# Editing a minibinder against a DUF365 domain-containing protein

The target is a DUF365 domain-containing protein from Methanosarcinales.

Target sequence: MDEIVSIIFPLPKEAIDFMFSNNRDVYIKYTSREPKKKSRIRIKKNITLFIYQSGGGKSIVGEATIKKIDFLDMNTILNTYHGRLMISDDEFRRYAKGRENKKALVLELTGLKRYKKEIQISKPVTMAGIFLTTEKMREVIGDV

Starting binder: SKEERRKKARELLDVLIEYLEFAERYAKSGGKEEEENSFPIDGPDILIMLYIAREIRRYLLDD

Predicted complex (target, then binder):
């Protein structure tokens, strides 16, 4: 099984602007699958997260390094990561409405960096994200 | 402002459409290719699309 060296996850423009303007370093994704299966969710510390801008130009706008990975419910996330989420606490409460007791994937990030020149890619990235091996990263992102 | 809210709603609508187009392709393929290189499309993905639709409505209709 090929090793994953990076991932691409999406955010809408407003969340990207909020995240970088306020140095918000925690990414949240609800998924039904906890990261305990190697072939399904192969996310580990110290790989790169590329941030894709949803809803338009198929561009990678920035990156960060994954520092910590967790799977937590809404209240634990708000208590632990108050003021650090990629969206406001109020927006996260709306996002979590009706699933407050379900766990979400939580990525604590370091080295958050917004590119001056965005990287154009050929395929859209959606809520499913994309896991990248070294070879796939060169194909999709190029030698960055 | 009303124009700013409409712009934000439009941006979210583009995201929602992009996600729905992906979900359609995923359903037609039976999910095979995406399982290896991505999270699977399932219930939480429907819920994020619903959240986006609610945010569009909030920007267009709410104070």
């Amino acid at each position: 099984m090929d090793e994953i060296v990076s991932i691409i996850f999406p955010l809408p423009k407003e969340a990207i602007d909020f995240m970088f303007s306020n140095n918000r370093d925690v990414y949240i994704k609800y998924t039904s699958r906890e990261p305990k299966k190697k072939s399904r969710i192969r996310i580990k510390k110290n790989i790169t997260l590329f941030i894709y801008q949803s809803g338009g130009g198929k561009s990678i706008v920035g990156e960060a390094t994954i520092k910590k990975i967790d799977f937590l419910d809404m209240n634990t996330i708000l208590n632990t990561y108050h003021g650090r989420l990629m969206i406001s606490d109020d927006e996260f409460r709306r996002y979590a409405k009706g699933r407050e007791n379900k766990k979400a994937l939580v990525l604590e990030l370091t080295g958050l960096k917004r590119y001056k020149k965005e990287i154009q890619i050929s395929k859209p990235v959606t809520m499913a994200g994309i896991f990248l091996t070294t070879e796939k990263m060169r194909e999709v992102i190029g030698d960055v | 402002s009303k124009e700013e809210r409409r712009k934000k709603a439009r941006e979210l609508l583009d995201v929602l459409i992009e996600y729905l187009e992906f979900a359609e392709r995923y359903a037609k393929s039976g999910g095979k290719e995406e399982e290896e290189n991505s999270f699977p499309i399932d219930g939480p993905d429907i819920l994020i699309m619903l959240y986006i639709a609610r945010e569009i409505r909030r920007y267009l209709l709410d104070d």

All structures here are computed, and each outcome reflects how a prediction model rates the interface, not a measurement.

## The binder's two helices and connecting loop

Trial 1 makes R58K and Y59K in the binder's helix 2, and underperforms the starting design in silico. Neither version settles into a reliable pose, so no contacts explain the difference. The starting design remains the template, the design on which the next edits are made.

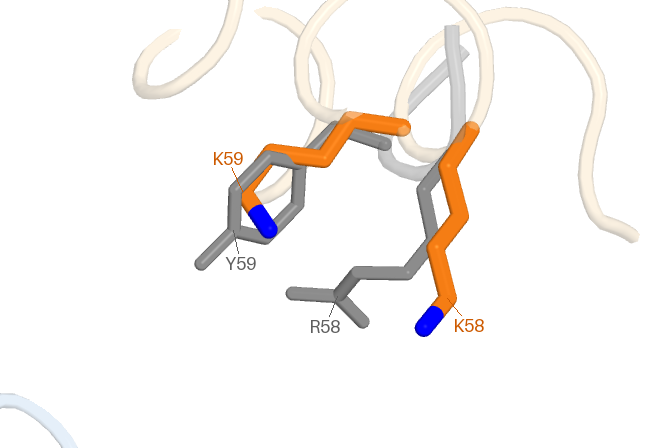
R58K and Y59K, with the old binder overlaid on the new pose, old side chains gray, new ones orange and no target residue (blue in close-ups) near enough to draw. Only one of the repeated predictions is pictured each time, with dashes for its possible hydrogen bonds; the discussion ignores those that don't recur across predictions.

Trial 2 pairs V15E in helix 1 with N37E in the loop, and also underperforms. Both edits add negative charge, but the binder's placement stays too uncertain to say what those charges meet.

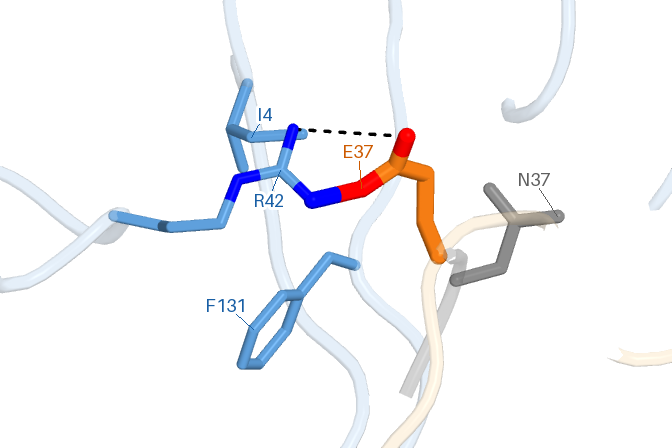
N37E with target I4, R42 and F131.

In trial 3, P44K and E55D in helix 2 underperform the template. A rigid proline becomes a flexible, positive lysine and an acid is shortened, still without a dependable pose.

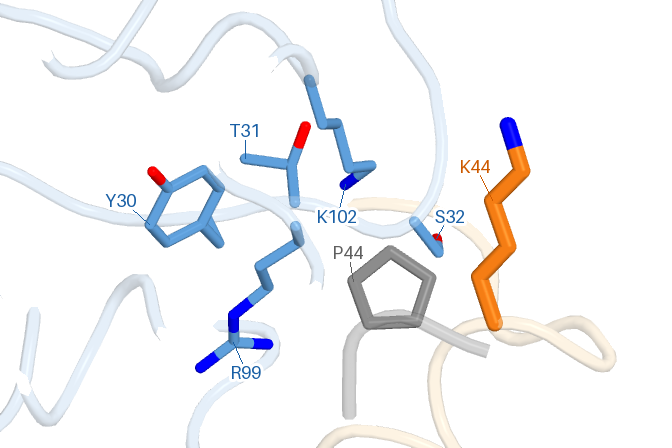
P44K with target Y30, T31, S32, R99 and K102.

Trial 4, Y19S with M49W, underperforms as well. It removes a ring from helix 1 and adds one to helix 2, leaving the docking unresolved.

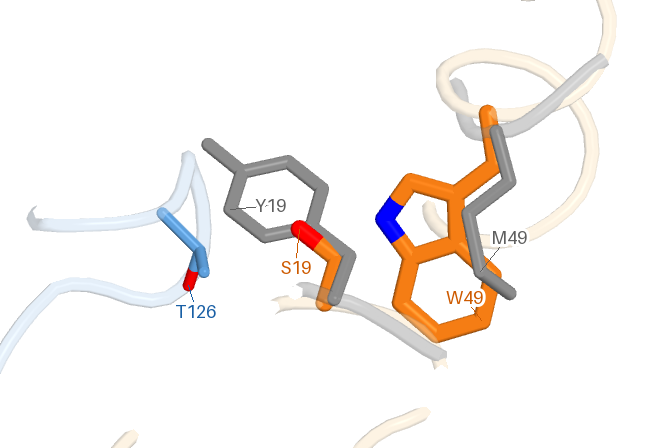
Y19S and M49W with target T126, the old binder overlaid on the new pose.

With F39Q and E55G, trial 5 underperforms in silico. The loop loses an aromatic ring and helix 2 gains a glycine, which tends to loosen helices, but no trustworthy pose ties the result to either.

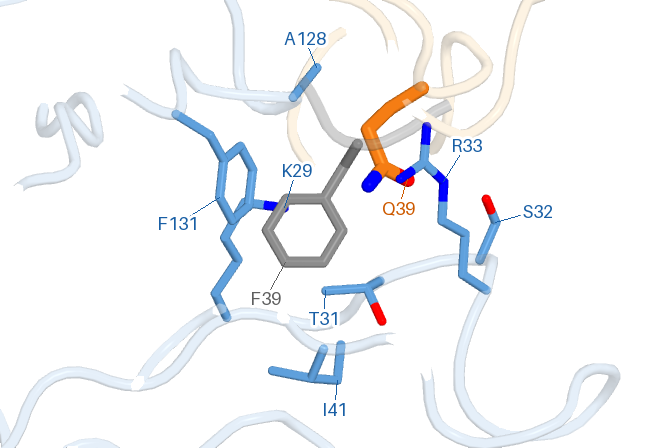
F39Q with target K29, T31, S32, R33, I41, A128 and F131.

Trial 6 combines E35Q in the loop with Y51W in helix 2, and underperforms. Removing a charge and enlarging a ring leaves the placement in doubt, and the template is still the starting design.

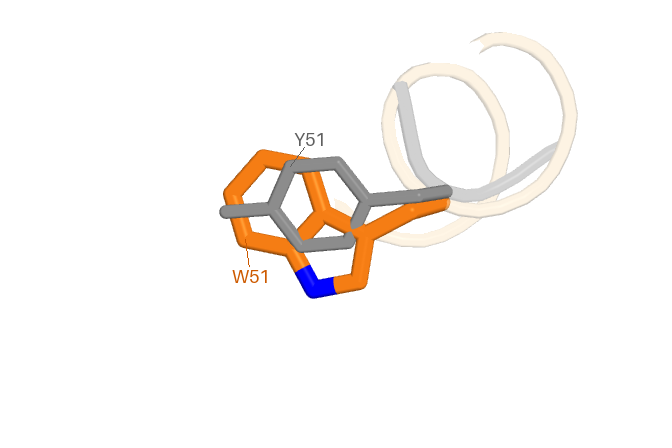
Y51W, with the old binder overlaid on the new pose and no target residue in range.

## Helix 1 and the start of helix 2

Trial 7 puts E11N and F22W into helix 1 and outperforms the template in silico. A credible pose now appears, with the binder's W22 resting on target T126 and its N11 just grazing target K13 and E14. Tryptophan offers a broader packing surface than phenylalanine, while asparagine removes a negative charge near target E14. Either could contribute, and both are carried forward.

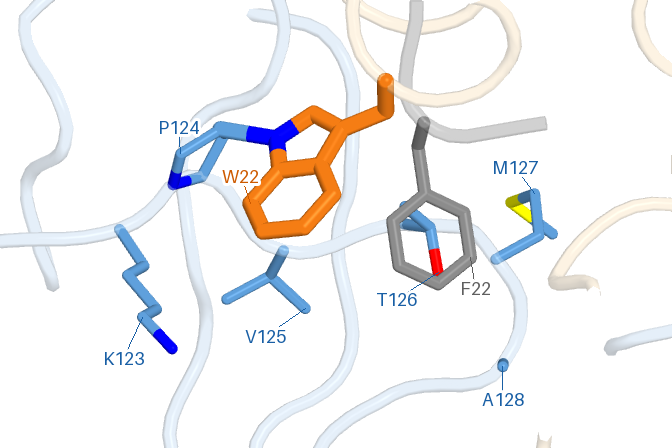
F22W with target K123, P124, V125, T126, M127 and A128.

Trial 8, D14W with E18K, underperforms by a wide margin. In the template, the binder's D14 lies against target G55, and its E18 hydrogen-bonds to target Y52 and the backbone of G55. After the edits the pose is no longer reliable. Lysine cannot accept hydrogen bonds as glutamate does, and tryptophan may be too bulky here, though the two effects cannot be separated.

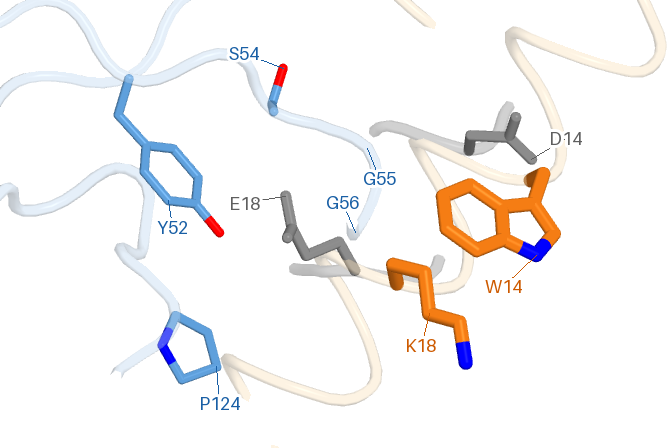
E18K and D14W with target Y52, S54, G55, G56 and P124.

V15S and P44D, tested in trial 9, outperform the template. The binder's V15 packed against target P12, S54 and G55; serine keeps the first two contacts and hydrogen-bonds to both the side chain and backbone of S54. In helix 2, P44 sat against target T31 and S32. Aspartate packs against target Y30 and T31, hydrogen-bonds to the S32 backbone and forms salt bridges with R99 and K102.

An acid plausibly suits this positive patch, which would also fit the result of the pair containing P44K. The pose shifts too: the binder's N37 gains a backbone-to-backbone hydrogen bond with target F131 and its N11 settles against target K13, while its E55 stops packing against target R94. Both edits join the template, with the credit undivided.

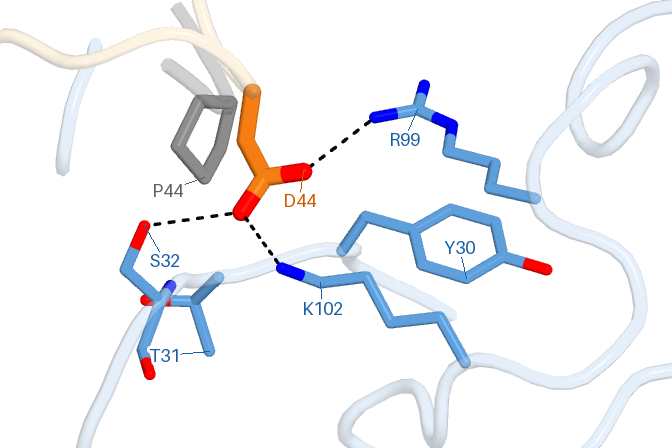
P44D with target Y30, T31, S32, R99 and K102.

## The loop and the helices on either side

Trial 10 makes Y19M and N37D, and underperforms in silico. The binder's methionine touches target M127 just as tyrosine did, but D37 loses the backbone bond to target F131 and finds no stable replacement. Because that bond uses no side-chain atoms, the edits may have displaced the loop. The binder's W22 also loses contact with target A128.

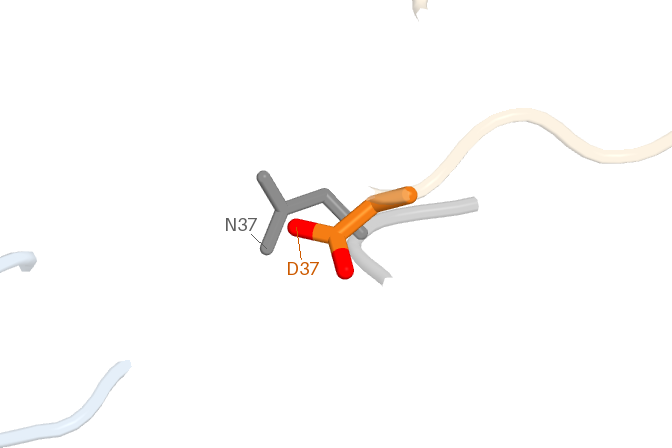
N37D, with the old binder overlaid on the new pose and no target residue close by.

In trial 11, Y51R and E55R in helix 2 underperform heavily. The binder's Y51 lay against target R94 and Y95, and its E55 formed a salt bridge with R94, despite sitting near the like-charged target E91. With two arginines, the binder has no dependable pose. Trading a packing ring and a charge partner for positive charges beside target R94 is a likely cause.

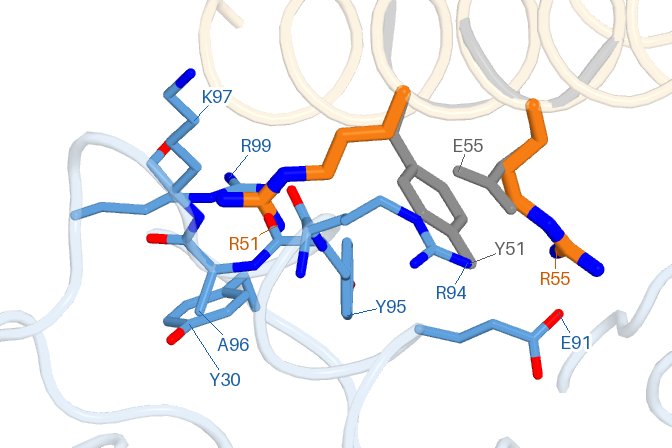
Y51R and E55R, overlaid on the template's pose, with target Y30, E91, R94, Y95 and R99.

Trial 12 tests F39D alone, which underperforms the template. The binder's phenylalanine touched target R33, P35, A128 and F131, whereas aspartate keeps only R33, adding a salt bridge to it. The binder's W22 also leaves target A128, and its D44 loses the bridge to target R99. In this template, the new charge pair apparently cannot make up for those losses.

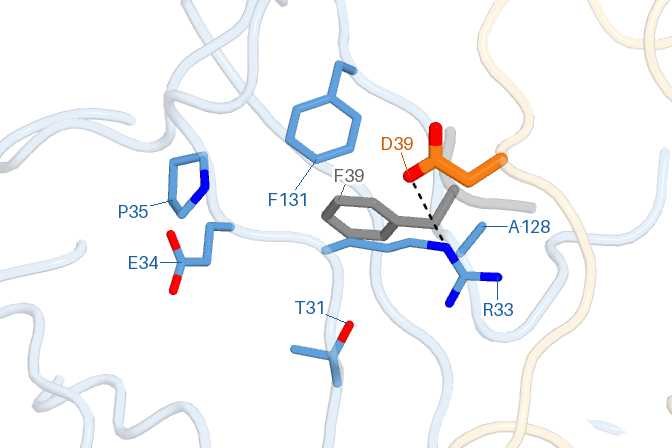
F39D with target T31, R33, E34, P35, A128 and F131.

Trial 13 exchanges ring types with Y19F and F39Y, and underperforms. The binder's F19 retains target M127 and adds S54. Its Y39 keeps target A128 but trades R33, P35 and F131 for I41, and its W22 loses target M127 and A128. Moving just a hydroxyl group seems enough to rearrange the packing, although neither edit is isolated.

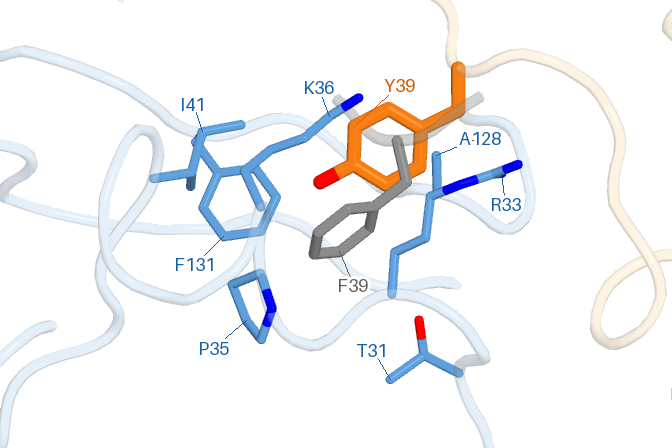
F39Y with target T31, R33, P35, K36, I41, A128 and F131.

E36F, the loop edit of trial 14, underperforms in silico. The binder's glutamate only brushed target S39 and I41, while phenylalanine packs against target K123, I130 and V140. These contacts do not explain the decline, a reminder that added hydrophobic contact need not improve a design. The template remains that of trial 9.

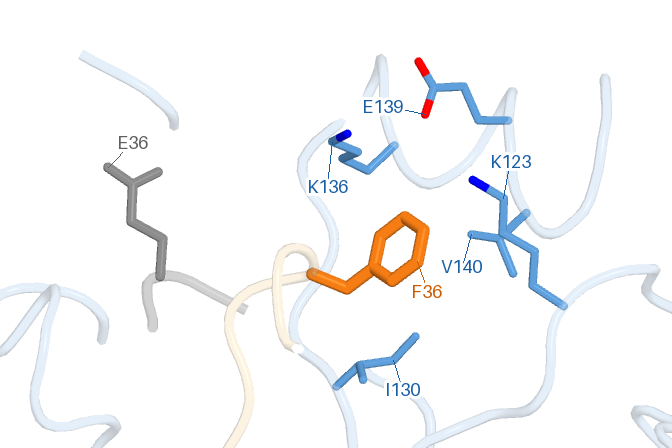
E36F with target K123, I130, K136, E139 and V140, the old binder overlaid on the new pose.

## Around target R99, R33 and K102

Trial 15 makes L47D in helix 2 and performs about level with the template. The binder's leucine lay against target R99; aspartate keeps that contact and adds a salt bridge. However, the binder's D44 loses its own bridge to R99, so the arginine seems merely to change partners. The edit is not kept.

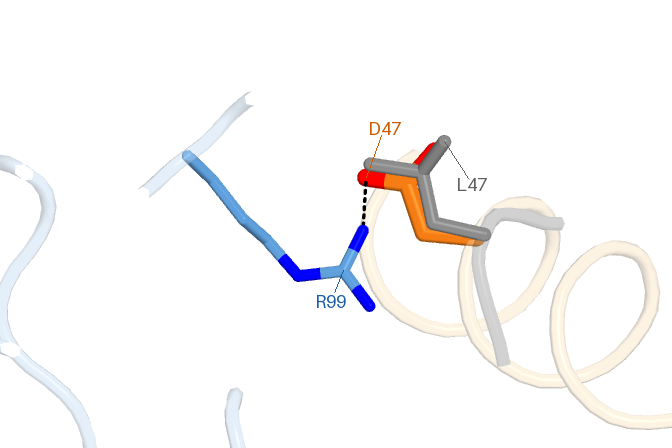
L47D with target R99.

At the same position, L47G in trial 16 outperforms the template in silico. Glycine hardly reaches target R99, and the binder's N37 gains packing against target F131. Since leucine and aspartate fare alike, removing the side chain may give the arginine room or let the binder seat differently. L47G is carried forward.

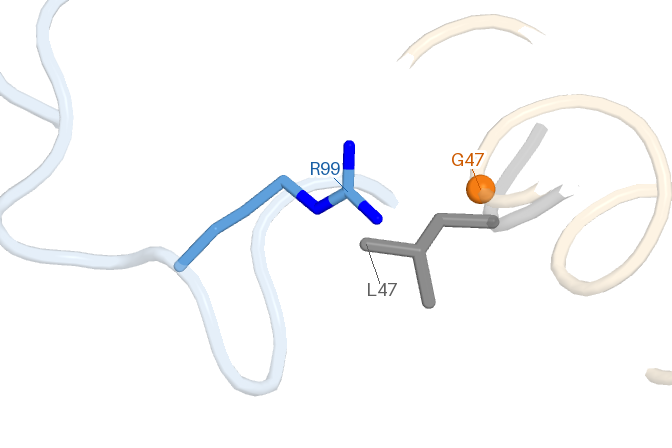
L47G with target R99.

Trial 17 combines E34D and F39D in the loop, and neither outperforms nor underperforms appreciably. Binder position 34 has no lasting target contact before or after. Position 39 drops target P35 and F131 and keeps R33, while the binder's S15 gains contact with target P12 and its D44 a hydrogen bond to target S32. These gains may offset the loss. F39D thus appears tolerable with this partner edit and template, unlike in trial 12, but the pair is not adopted.

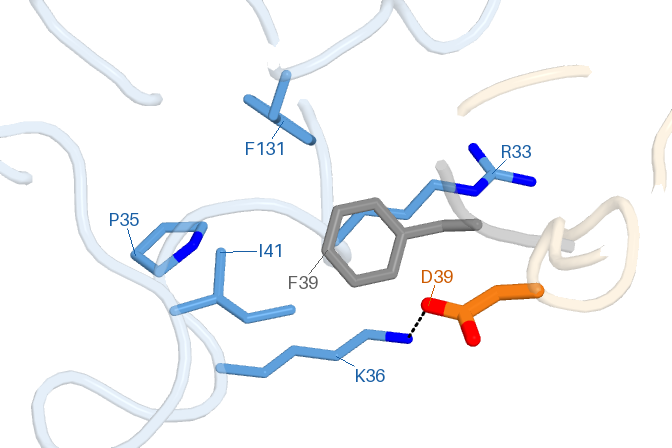
F39D with target R33, P35, K36, I41 and F131.

Trial 18, S29T in helix 1 with G43E in helix 2, outperforms the template. Binder position 29 stays clear of the target in both forms. G43 had no consistent contact either, but glutamate reaches target K102 and forms a salt bridge. The binder's S15 gains contact with target P12, while its N37 and F39 lose packing against target F131 and P35, respectively. The new bridge is a plausible explanation, although S29T is not tested separately. Both edits are kept.

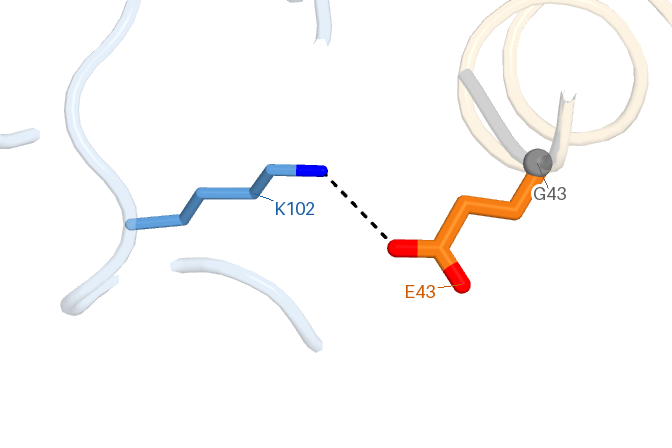
G43E with target K102.

## The whole interface

The design from trial 18 is the best overall. It carries E11N, S29T, F22W, V15S, G43E, P44D and L47G, far outperforms the starting design in silico and has a confidently predicted interface.

Final binder: SKEERRKKARNLLDSLIEYLEWAERYAKTGGKEEEENSFPIDEDDIGIMLYIAREIRRYLLDD

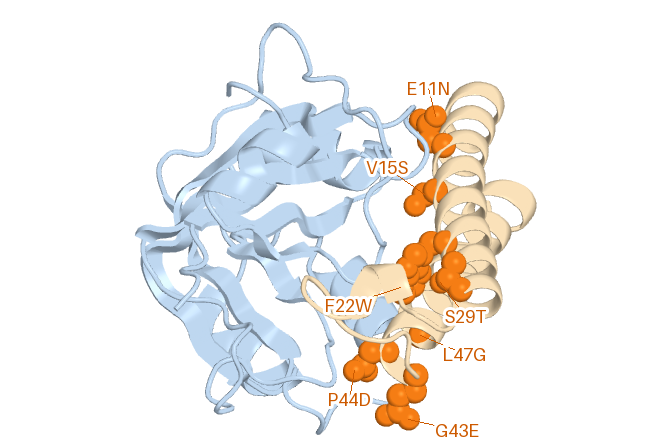
The final complex, with the target pale blue, the binder pale orange and side chains that differ from the start as orange spheres.

Along binder helix 1, the predictions favor polar residues that can form hydrogen bonds: N11 to target E14, S15 to target S54, and an acidic E18 to target Y52 and the G55 backbone. Aromatic side chains follow, with Y19 against target M127 and W22 across target T126, M127 and A128.

In the binder's loop, they favor keeping N37, whose backbone pairs with target F131, and S38, which hydrogen-bonds to target T126 and G129. Phenylalanine at binder position 39 covers target R33 and F131, and no variant replacing it does better.

In helix 2, they favor acids at binder positions 43 and 44 facing target K102, and glycine at 47 near target R99. Farther along, the binder's I48 packs against target Y95, its Y51 against target R94 and Y95, and its E55 pairs with R94.

The predictions disfavor phenylalanine at binder position 36 and, most strongly, two combinations: bulk at 14 with positive charge at 18, and arginines at both 51 and 55.